Changes to a minibinder against a TonB C-terminal domain-containing protein

The starting design was a 93-residue minibinder, modelled with its β-sheet against a TonB C-terminal domain-containing protein from Sphingomonadales. All structures and binding outcomes here were computed, not measured.

Target sequence: MSRLAALLLMTGGFTAPAPPPQQTATIDWSSLPDLPYRAPPRLSRDMHDFAFREARSRSCPIADPNSGQWRMQVDIAVLVDGSGVVRVAVPRAIDCPTVEQYAAGLATAFAQNNLLPRESRTPQWYRTSLSFAWPQ

Starting design: MKIDMDKFKIRKADGGSIFLFVMEIKKKNKYYNVYVFKEDGKYKIALQVAIKDPETGQRIFYTSEEGASFEAKNEEEVFAKAKEFLEELLLKL

Folding the sequences together gives this model.
Amino acid sequence: MSRLAALLLMTGGFTAPAPPPQQTATIDWSSLPDLPYRAPPRLSRDMHDFAFREARSRSCPIADPNSGQWRMQVDIAVLVDGSGVVRVAVPRAIDCPTVEQYAAGLATAFAQNNLLPRESRTPQWYRTSLSFAWPQ
Amino acid sequence: MKIDMDKFKIRKADGGSIFLFVMEIKKKNKYYNVYVFKEDGKYKIALQVAIKDPETGQRIFYTSEEGASFEAKNEEEVFAKAKEFLEELLLKL
């Protein structure tokens, strides 16, 4: 298992016990196993629409102009604990911070009660991807 | 600190989850996801908080151990409850 982060300190009324460190210099994306969804997530039209509107308002780069669609793929590294809860989500930088944040939240939500059994009861890192496209 | 709650959206994810408010508070260099999901007949709110990594520019989102549970009849009620939770959280920060 790769350790990707230093000790995290979170402030506020919802501060958790000392979770994995907040500073992550580099993620080895090629070494991460795919997040084993029970039911593969599908993005709704509203999710595609939201990502497009945020990307457009922020003048984010277009990743695939040849398709006739706006398209943006976000890779997300997730640390999943033994109970199946995503404790940490790290979206890969694509120069579109709002969509990166949205994708991290979506990946966390899609994992809730939606993972196949895993062999380890200790926290493990996985990779997942979300692909936004507009129009649908 | 004042939040434009009109930017928050609740979306249903495949698999039965109800989804996510996205918020940025750039003045404090902090970023929040508040997500709502259905579990055991109730809705649960959980919070993710991030700070930008100064070396890589990455935002690392950490899920809080704290949250809330509530009942709601429809999406409008879920949205109202999530908004209350977020407003109360931000008053404490």

The binder's first two strands lay across a target helix. Binder L20 and V22 covered target Q101, Y102 and G105, binder N33 hydrogen-bonded to the backbone and side chain of target Q101, and binder Y35 and F37 reached target Q112. On the fourth strand, binder F61 and T63 paired backbone to backbone with target A89 and R87. Salt bridges joined binder E24 to target R58 and binder E65 to target R87.

N33Q/E65I/F85P was flagged as probably far looser than the starting design. Binder Q33 lost the hydrogen bonds to target Q101, I65 lost the salt bridge to target R87, and the pose shifted. The longer amide may have fitted poorly, though a proline in the binder's helix, away from the interface, could also have disturbed the fold.

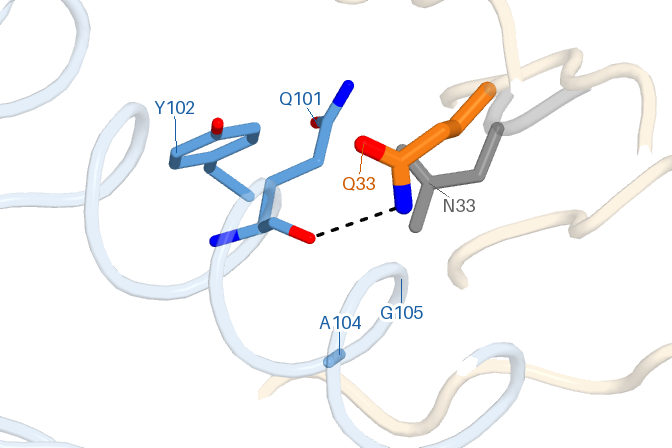
Binder N33Q, with the old side chain gray and the new one orange, beside target Q101, Y102, A104 and G105 in blue. Dashes in these pictures mark polar contacts in a single prediction; a bond that most other predictions lack is treated as absent in the text.

Variant E24S/N33T/E65W, modelled against the target, showed a large loss in affinity. Binder S24 and T33 each hydrogen-bonded to target Q101, but the salt bridges to target R58 and R87 disappeared and binder V22 left the helix. Hydrogen bonding to that glutamine was apparently not enough to hold the sheet in place.

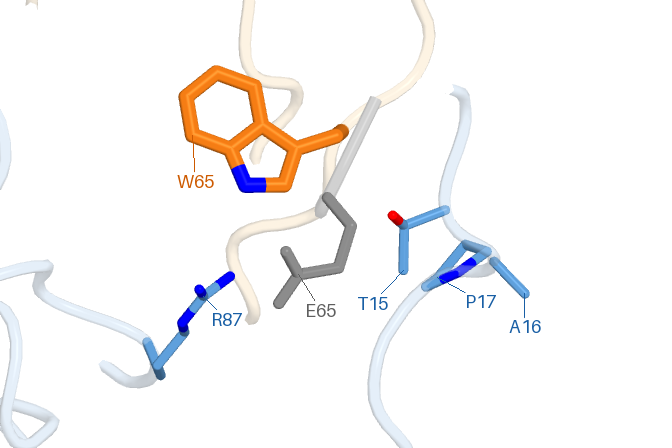
Binder E65W near target T15, A16, P17 and R87.

In silico, the Y62L/S64R/L93A variant's affinity declined relative to the starting design. Binder L62 still met target V88, but loop residue R64 lost the serine's contact with target F14; binder position 93 made no lasting contact either way. The sheet shifted, bringing binder F21 onto the target and taking L20 off, which may explain the decline.

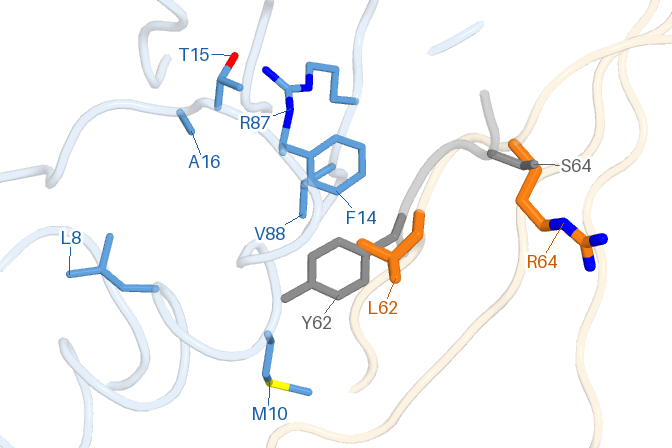
Binder Y62L/S64R with target F14, R87 and V88.

E24R/F61I/E65Q was flagged as probably indistinguishable from the starting design. Binder I61 kept the backbone pairing and the contacts with target A89, P91, Q101 and A104, suggesting that this site did not require a ring. Binder R24 sat near the like-charged target R58 but bridged to target E54, while binder Q65 only grazed target R87.

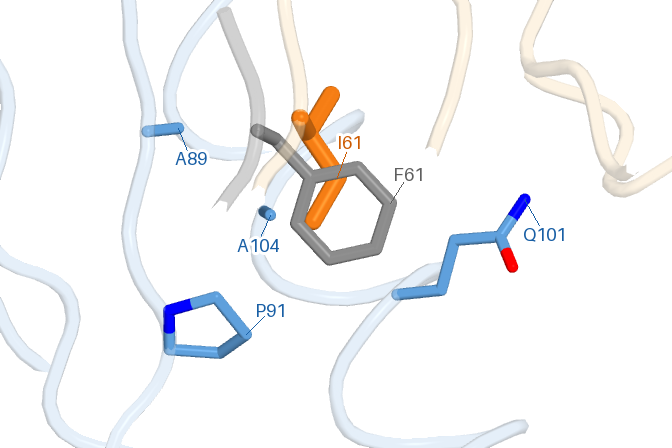
Binder F61I among target A89, P91, Q101 and A104.

Variant E24K/D53E/Y62T showed essentially no change in predicted affinity. Binder K24 lost the bridge to target R58, E53 lost a marginal contact, and T62 only brushed target V88. Those contacts seemed dispensable, although a new salt bridge from binder R59 to target E100 may have compensated.

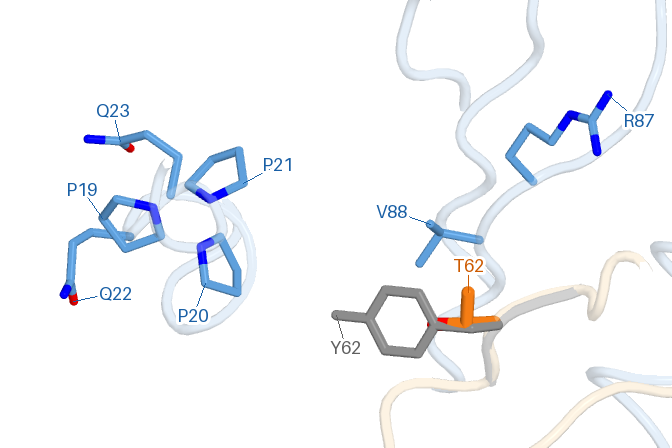
Binder Y62T near target P19 through Q23, R87 and V88.

In silico, the F19E/E55M/G67I variant's affinity fell far below that of the starting design. None of the replaced residues had made lasting target contact, and the variant could not be placed reliably, so contacts did not explain the result. A charge replacing binder F19 might have destabilized the first strand.

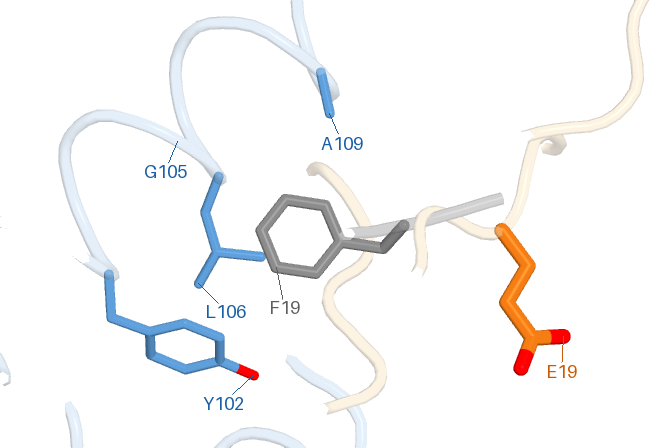
Binder F19E, laid onto the earlier design's pose, near target Y102, G105, L106 and A109.

L47Y/Q58Y/Y62I was flagged as probably much looser than the starting design. On the binder's fourth strand, Q58 had grazed target V90 and Y62 had rested on target V88, while third-strand L47 had no steady partner. No dependable pose emerged, leaving the cause unresolved.

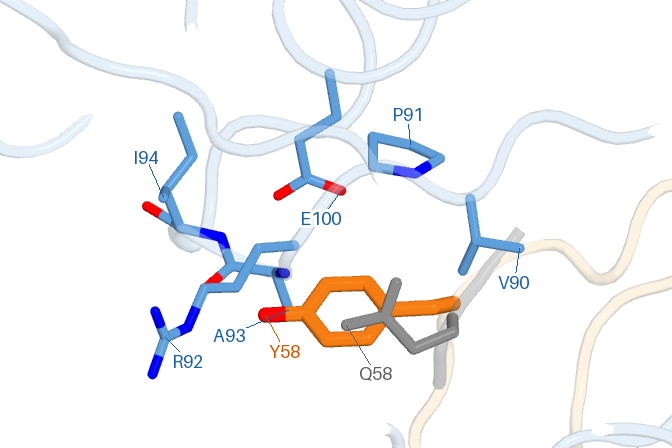
Binder Q58Y, laid onto the earlier design's pose, near target V90 through I94 and E100.

Variant L47Y/E55L/G67A, modelled against the target, showed about the same affinity as the starting design. Binder Y47 and L55 stayed out of steady contact, and loop residue A67 only skimmed target L7. This suggested that L47Y alone had not caused the preceding loss.

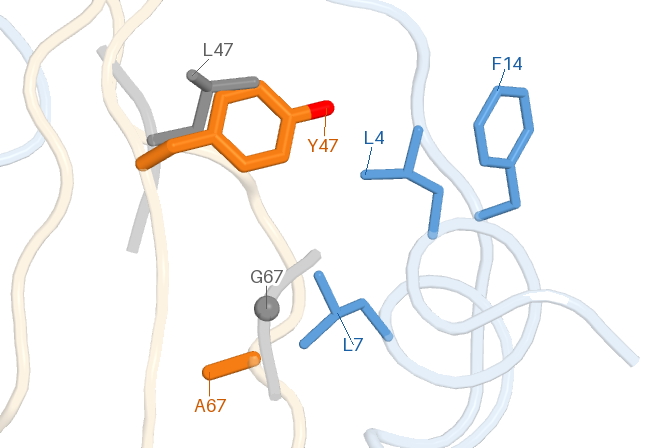
Binder L47Y/G67A with target L4, L7 and F14.

In silico, the D14A/F61W/E65D variant's affinity was on par with the starting design. Binder W61 kept the phenylalanine's partners, so that site appeared to accept hydrophobic side chains of quite different shapes. Binder D65 preserved the bridge to target R87, and binder A14 made only glancing contact with target F110.

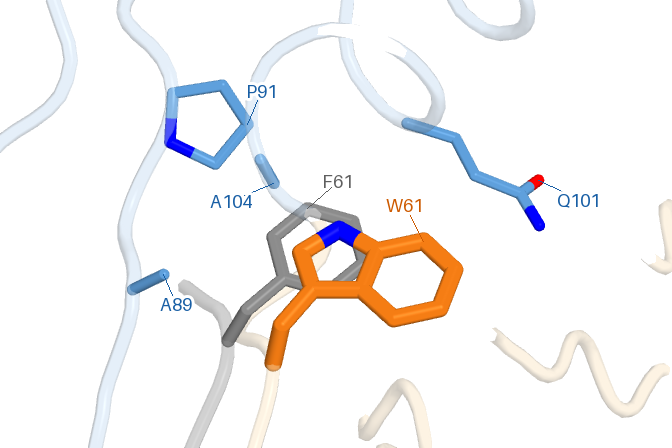
Binder F61W among target A89, P91, Q101 and A104.

F19H/E65R/L89G was flagged as probably far looser than the starting design. Binder R65 bridged to target D81 but lay against the positive target R87, and binder L20 came off the target helix. Binder positions 19 and 89 made no lasting target contact before or after, so damage to the binder's own packing was as plausible as charge repulsion.

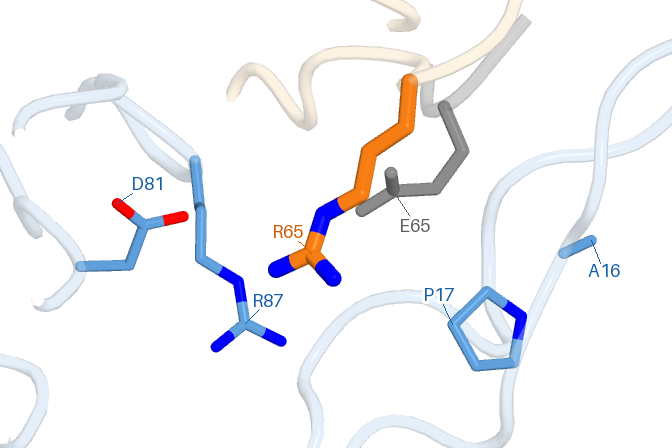
Binder E65R near target A16, P17, D81 and R87.

Variant Y35W/I60F/Y62H left predicted affinity about where it was. Binder W35 stayed against target T108 and A109 but lost the hydrogen bond to target Q112. Binder F60 and H62 still covered target V90 and V88, and binder R59 gained a bridge to target E100. The exchanges seemed to balance.

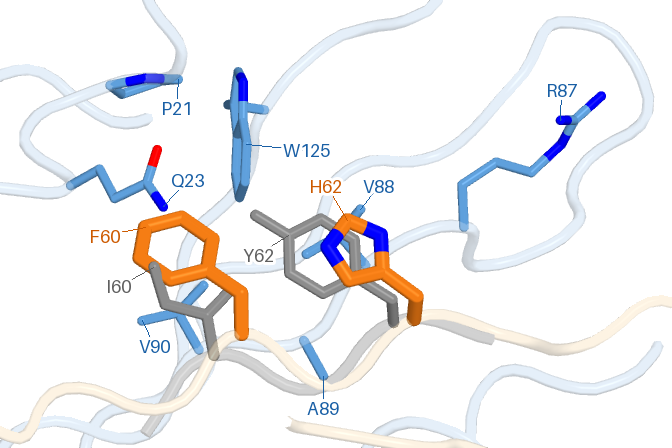
Binder I60F/Y62H along target R87 through V90.

In silico, the L20E/Y35F/E65D variant's affinity declined relative to the starting design. Binder L20 had covered target Y102 and G105, whereas E20 hardly engaged the helix, and binder F35 moved onto target G105. With E65D tolerated earlier, the likeliest cause was a carboxylate facing a nonpolar surface, though the lost tyrosine hydroxyl may have contributed.

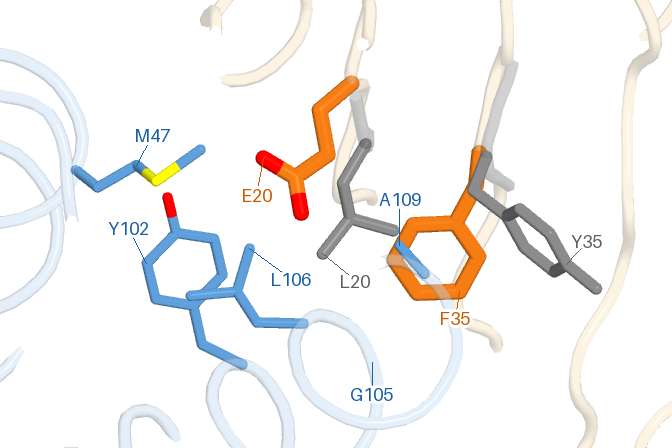
Binder L20E/Y35F, with the old binder laid onto the new pose, near target M47, Y102, G105, L106 and A109.

D14P/V22L/A46K was flagged as probably tighter than the starting design. Where binder D14 had lacked a steady partner, P14 settled against target D46, M47 and F50, and its backbone hydrogen-bonded to target Y102. Binder L22 kept the valine's contacts and also reached target F50, while binder K46 made no lasting contact. Better burial of this largely hydrophobic patch plausibly explained the gain, though no change was tested alone. All three were carried forward as the best design so far.

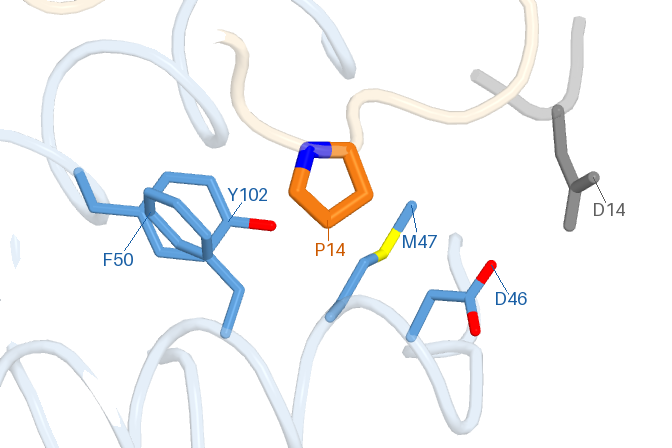
Binder D14P, with the old binder laid onto the new pose, beside target D46, M47, F50 and Y102.

Variant R11F/E24R/N33L showed a large loss in predicted affinity against the best design so far. Binder loop residue F11 reached the patch around target F50 but gave up the arginine's bridge to target E54, and binder A13 was displaced. Binder R24 lost the bridge to target R58, and the L33 side chain could not hydrogen-bond to target Q101. The new hydrophobic contacts apparently did not replace these polar ones.

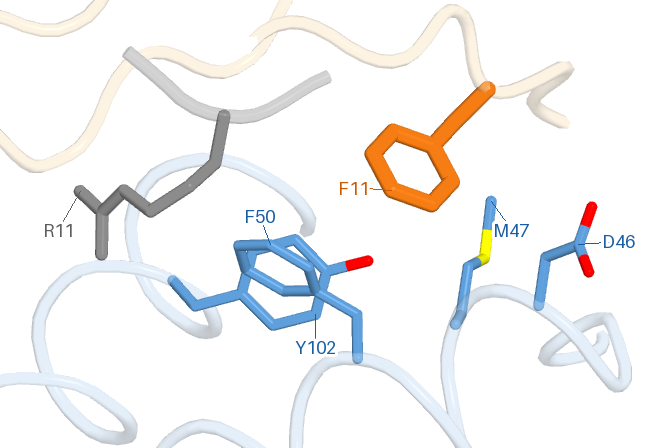
Binder R11F, with the old binder laid onto the new pose, beside target D46, M47, F50 and Y102.

In silico, the L20V/M23L/Q58E variant's affinity dropped below that of the best design so far. The shorter binder V20 no longer covered target Y102 and G105. Binder L23 lost the backbone hydrogen bond to target Q101, and E58 stayed on target V90 but lost the hydrogen bond to target P91. Any of these could have mattered.

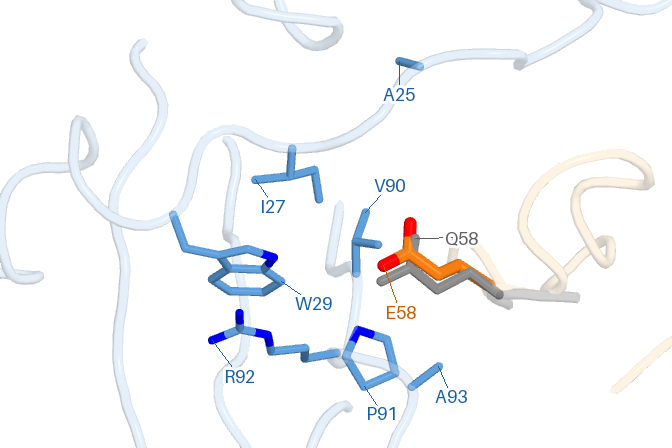
Binder Q58E near target A25, I27, V90 and P91.

A13L/L20A/Y31R was flagged as probably looser than the best design so far. Binder L13 moved from target F50 and Y102 to A109 and F110, binder P14 lost part of its packing, and binder A20 seemed too short for the leucine's site. Binder R31 added a hydrogen bond to target Q101, which the tyrosine had leaned on, but brought positive charge near target R58.

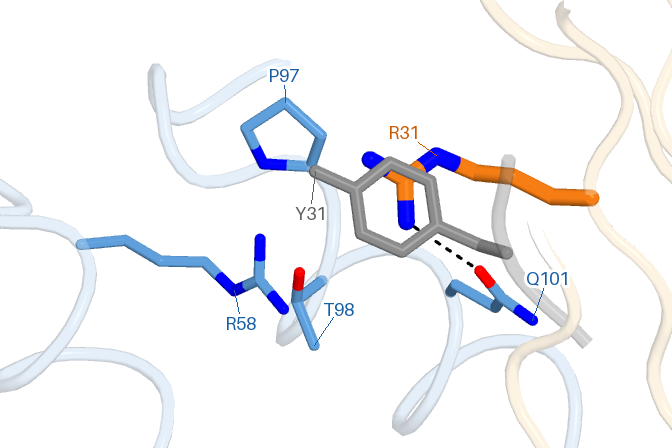
Binder Y31R with target R58, P97, T98 and Q101.

Variant I18L/L22N/F37L, modelled against the target, lost affinity relative to the best design so far. Binder N22 only skimmed target F50, Q101 and Y102, consistent with a polar amide suiting those rings less well than leucine. Binder L18 also lost the isoleucine's contact with target A109, while binder L37 stayed against target Q112.

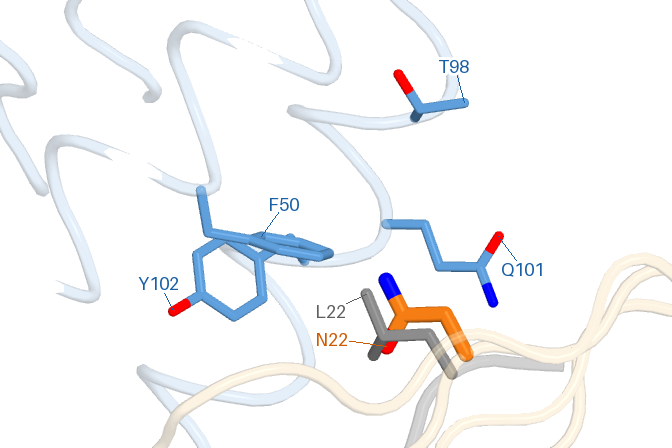
Binder L22N beside target F50, T98, Q101 and Y102.

In silico, the A50G/Y62R/A68E variant's affinity improved over the best design so far. Binder R62 had less contact with target V88 than the tyrosine had, and binder strand positions 50 and 68 had no steady partner before or after. Binder R59 gained a bridge to target E100, but that had also appeared in variants that did not improve, so contacts left the gain unexplained. All three changes were carried forward.

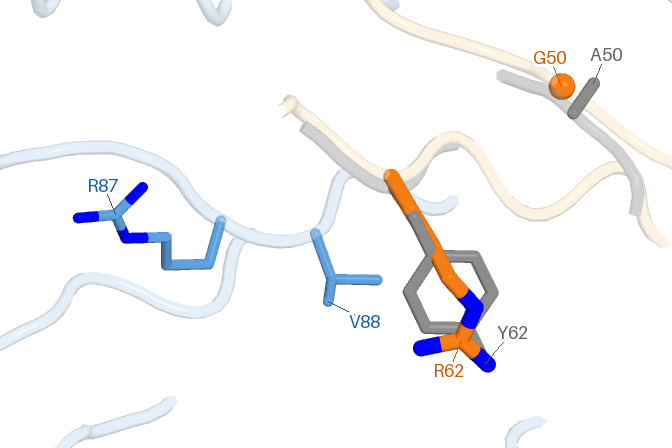
Binder Y62R/A50G with target R87 and V88.

I60V/F61S/E65D was flagged as probably looser than the best design so far. Binder S61 kept the backbone pairing with target A89 and hydrogen-bonded to target Q101, but no longer covered target P91 and A104. Binder V60 still met target V90, and D65 bridged to target R87. An underfilled hydrophobic site seemed the likeliest cause, although the shifted pose also cost binder R11 and A13 contacts.

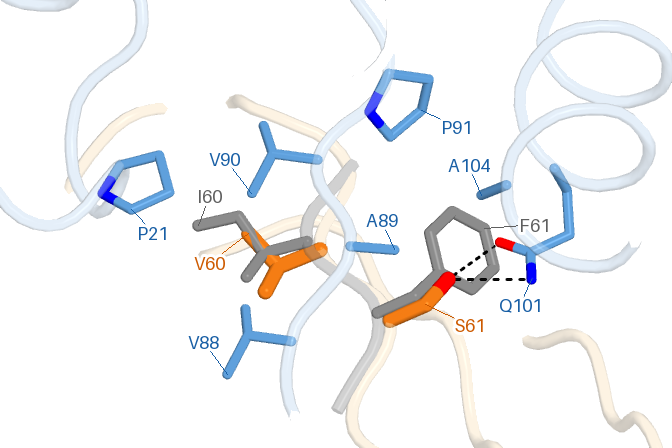
Binder F61S/I60V near target V88 through P91, Q101 and A104.

The best design overall carried D14P/V22L/A46K/A50G/Y62R/A68E. It was predicted to bind far better than the start, with a confidently modelled interface.

Final design: MKIDMDKFKIRKAPGGSIFLFLMEIKKKNKYYNVYVFKEDGKYKIKLQVGIKDPETGQRIFRTSEEGESFEAKNEEEVFAKAKEFLEELLLKL

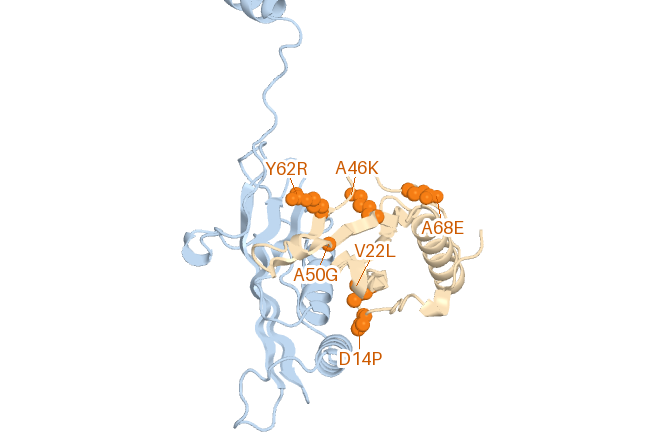
The final complex, with the target pale blue, the binder pale orange and the side chains that differ from the start as orange spheres.

The predictions favored a binder that covered the target's M47, F50, Y102 and G105 surface with nonpolar side chains: alanine and proline at binder loop positions 13 and 14, and leucines at 20 and 22. They also favored binder N33 hydrogen-bonded to target Q101, and backbone pairing of binder 61 and 63 with target A89 and R87, with a sizeable hydrophobic residue such as F, I or W at 61. Around this core, binder R11, E24 and R59 complemented target E54, R58 and E100, though the E24 bridge appeared replaceable.

The predictions disfavored variants with a shortened or charged residue at binder 20, a small polar one at 22 or 61, or any tested replacement of N33. They also disfavored variants that made binder F19 polar or put proline or glycine in the binder's helix. Because every variant combined several changes, these preferences for individual positions remained inferences.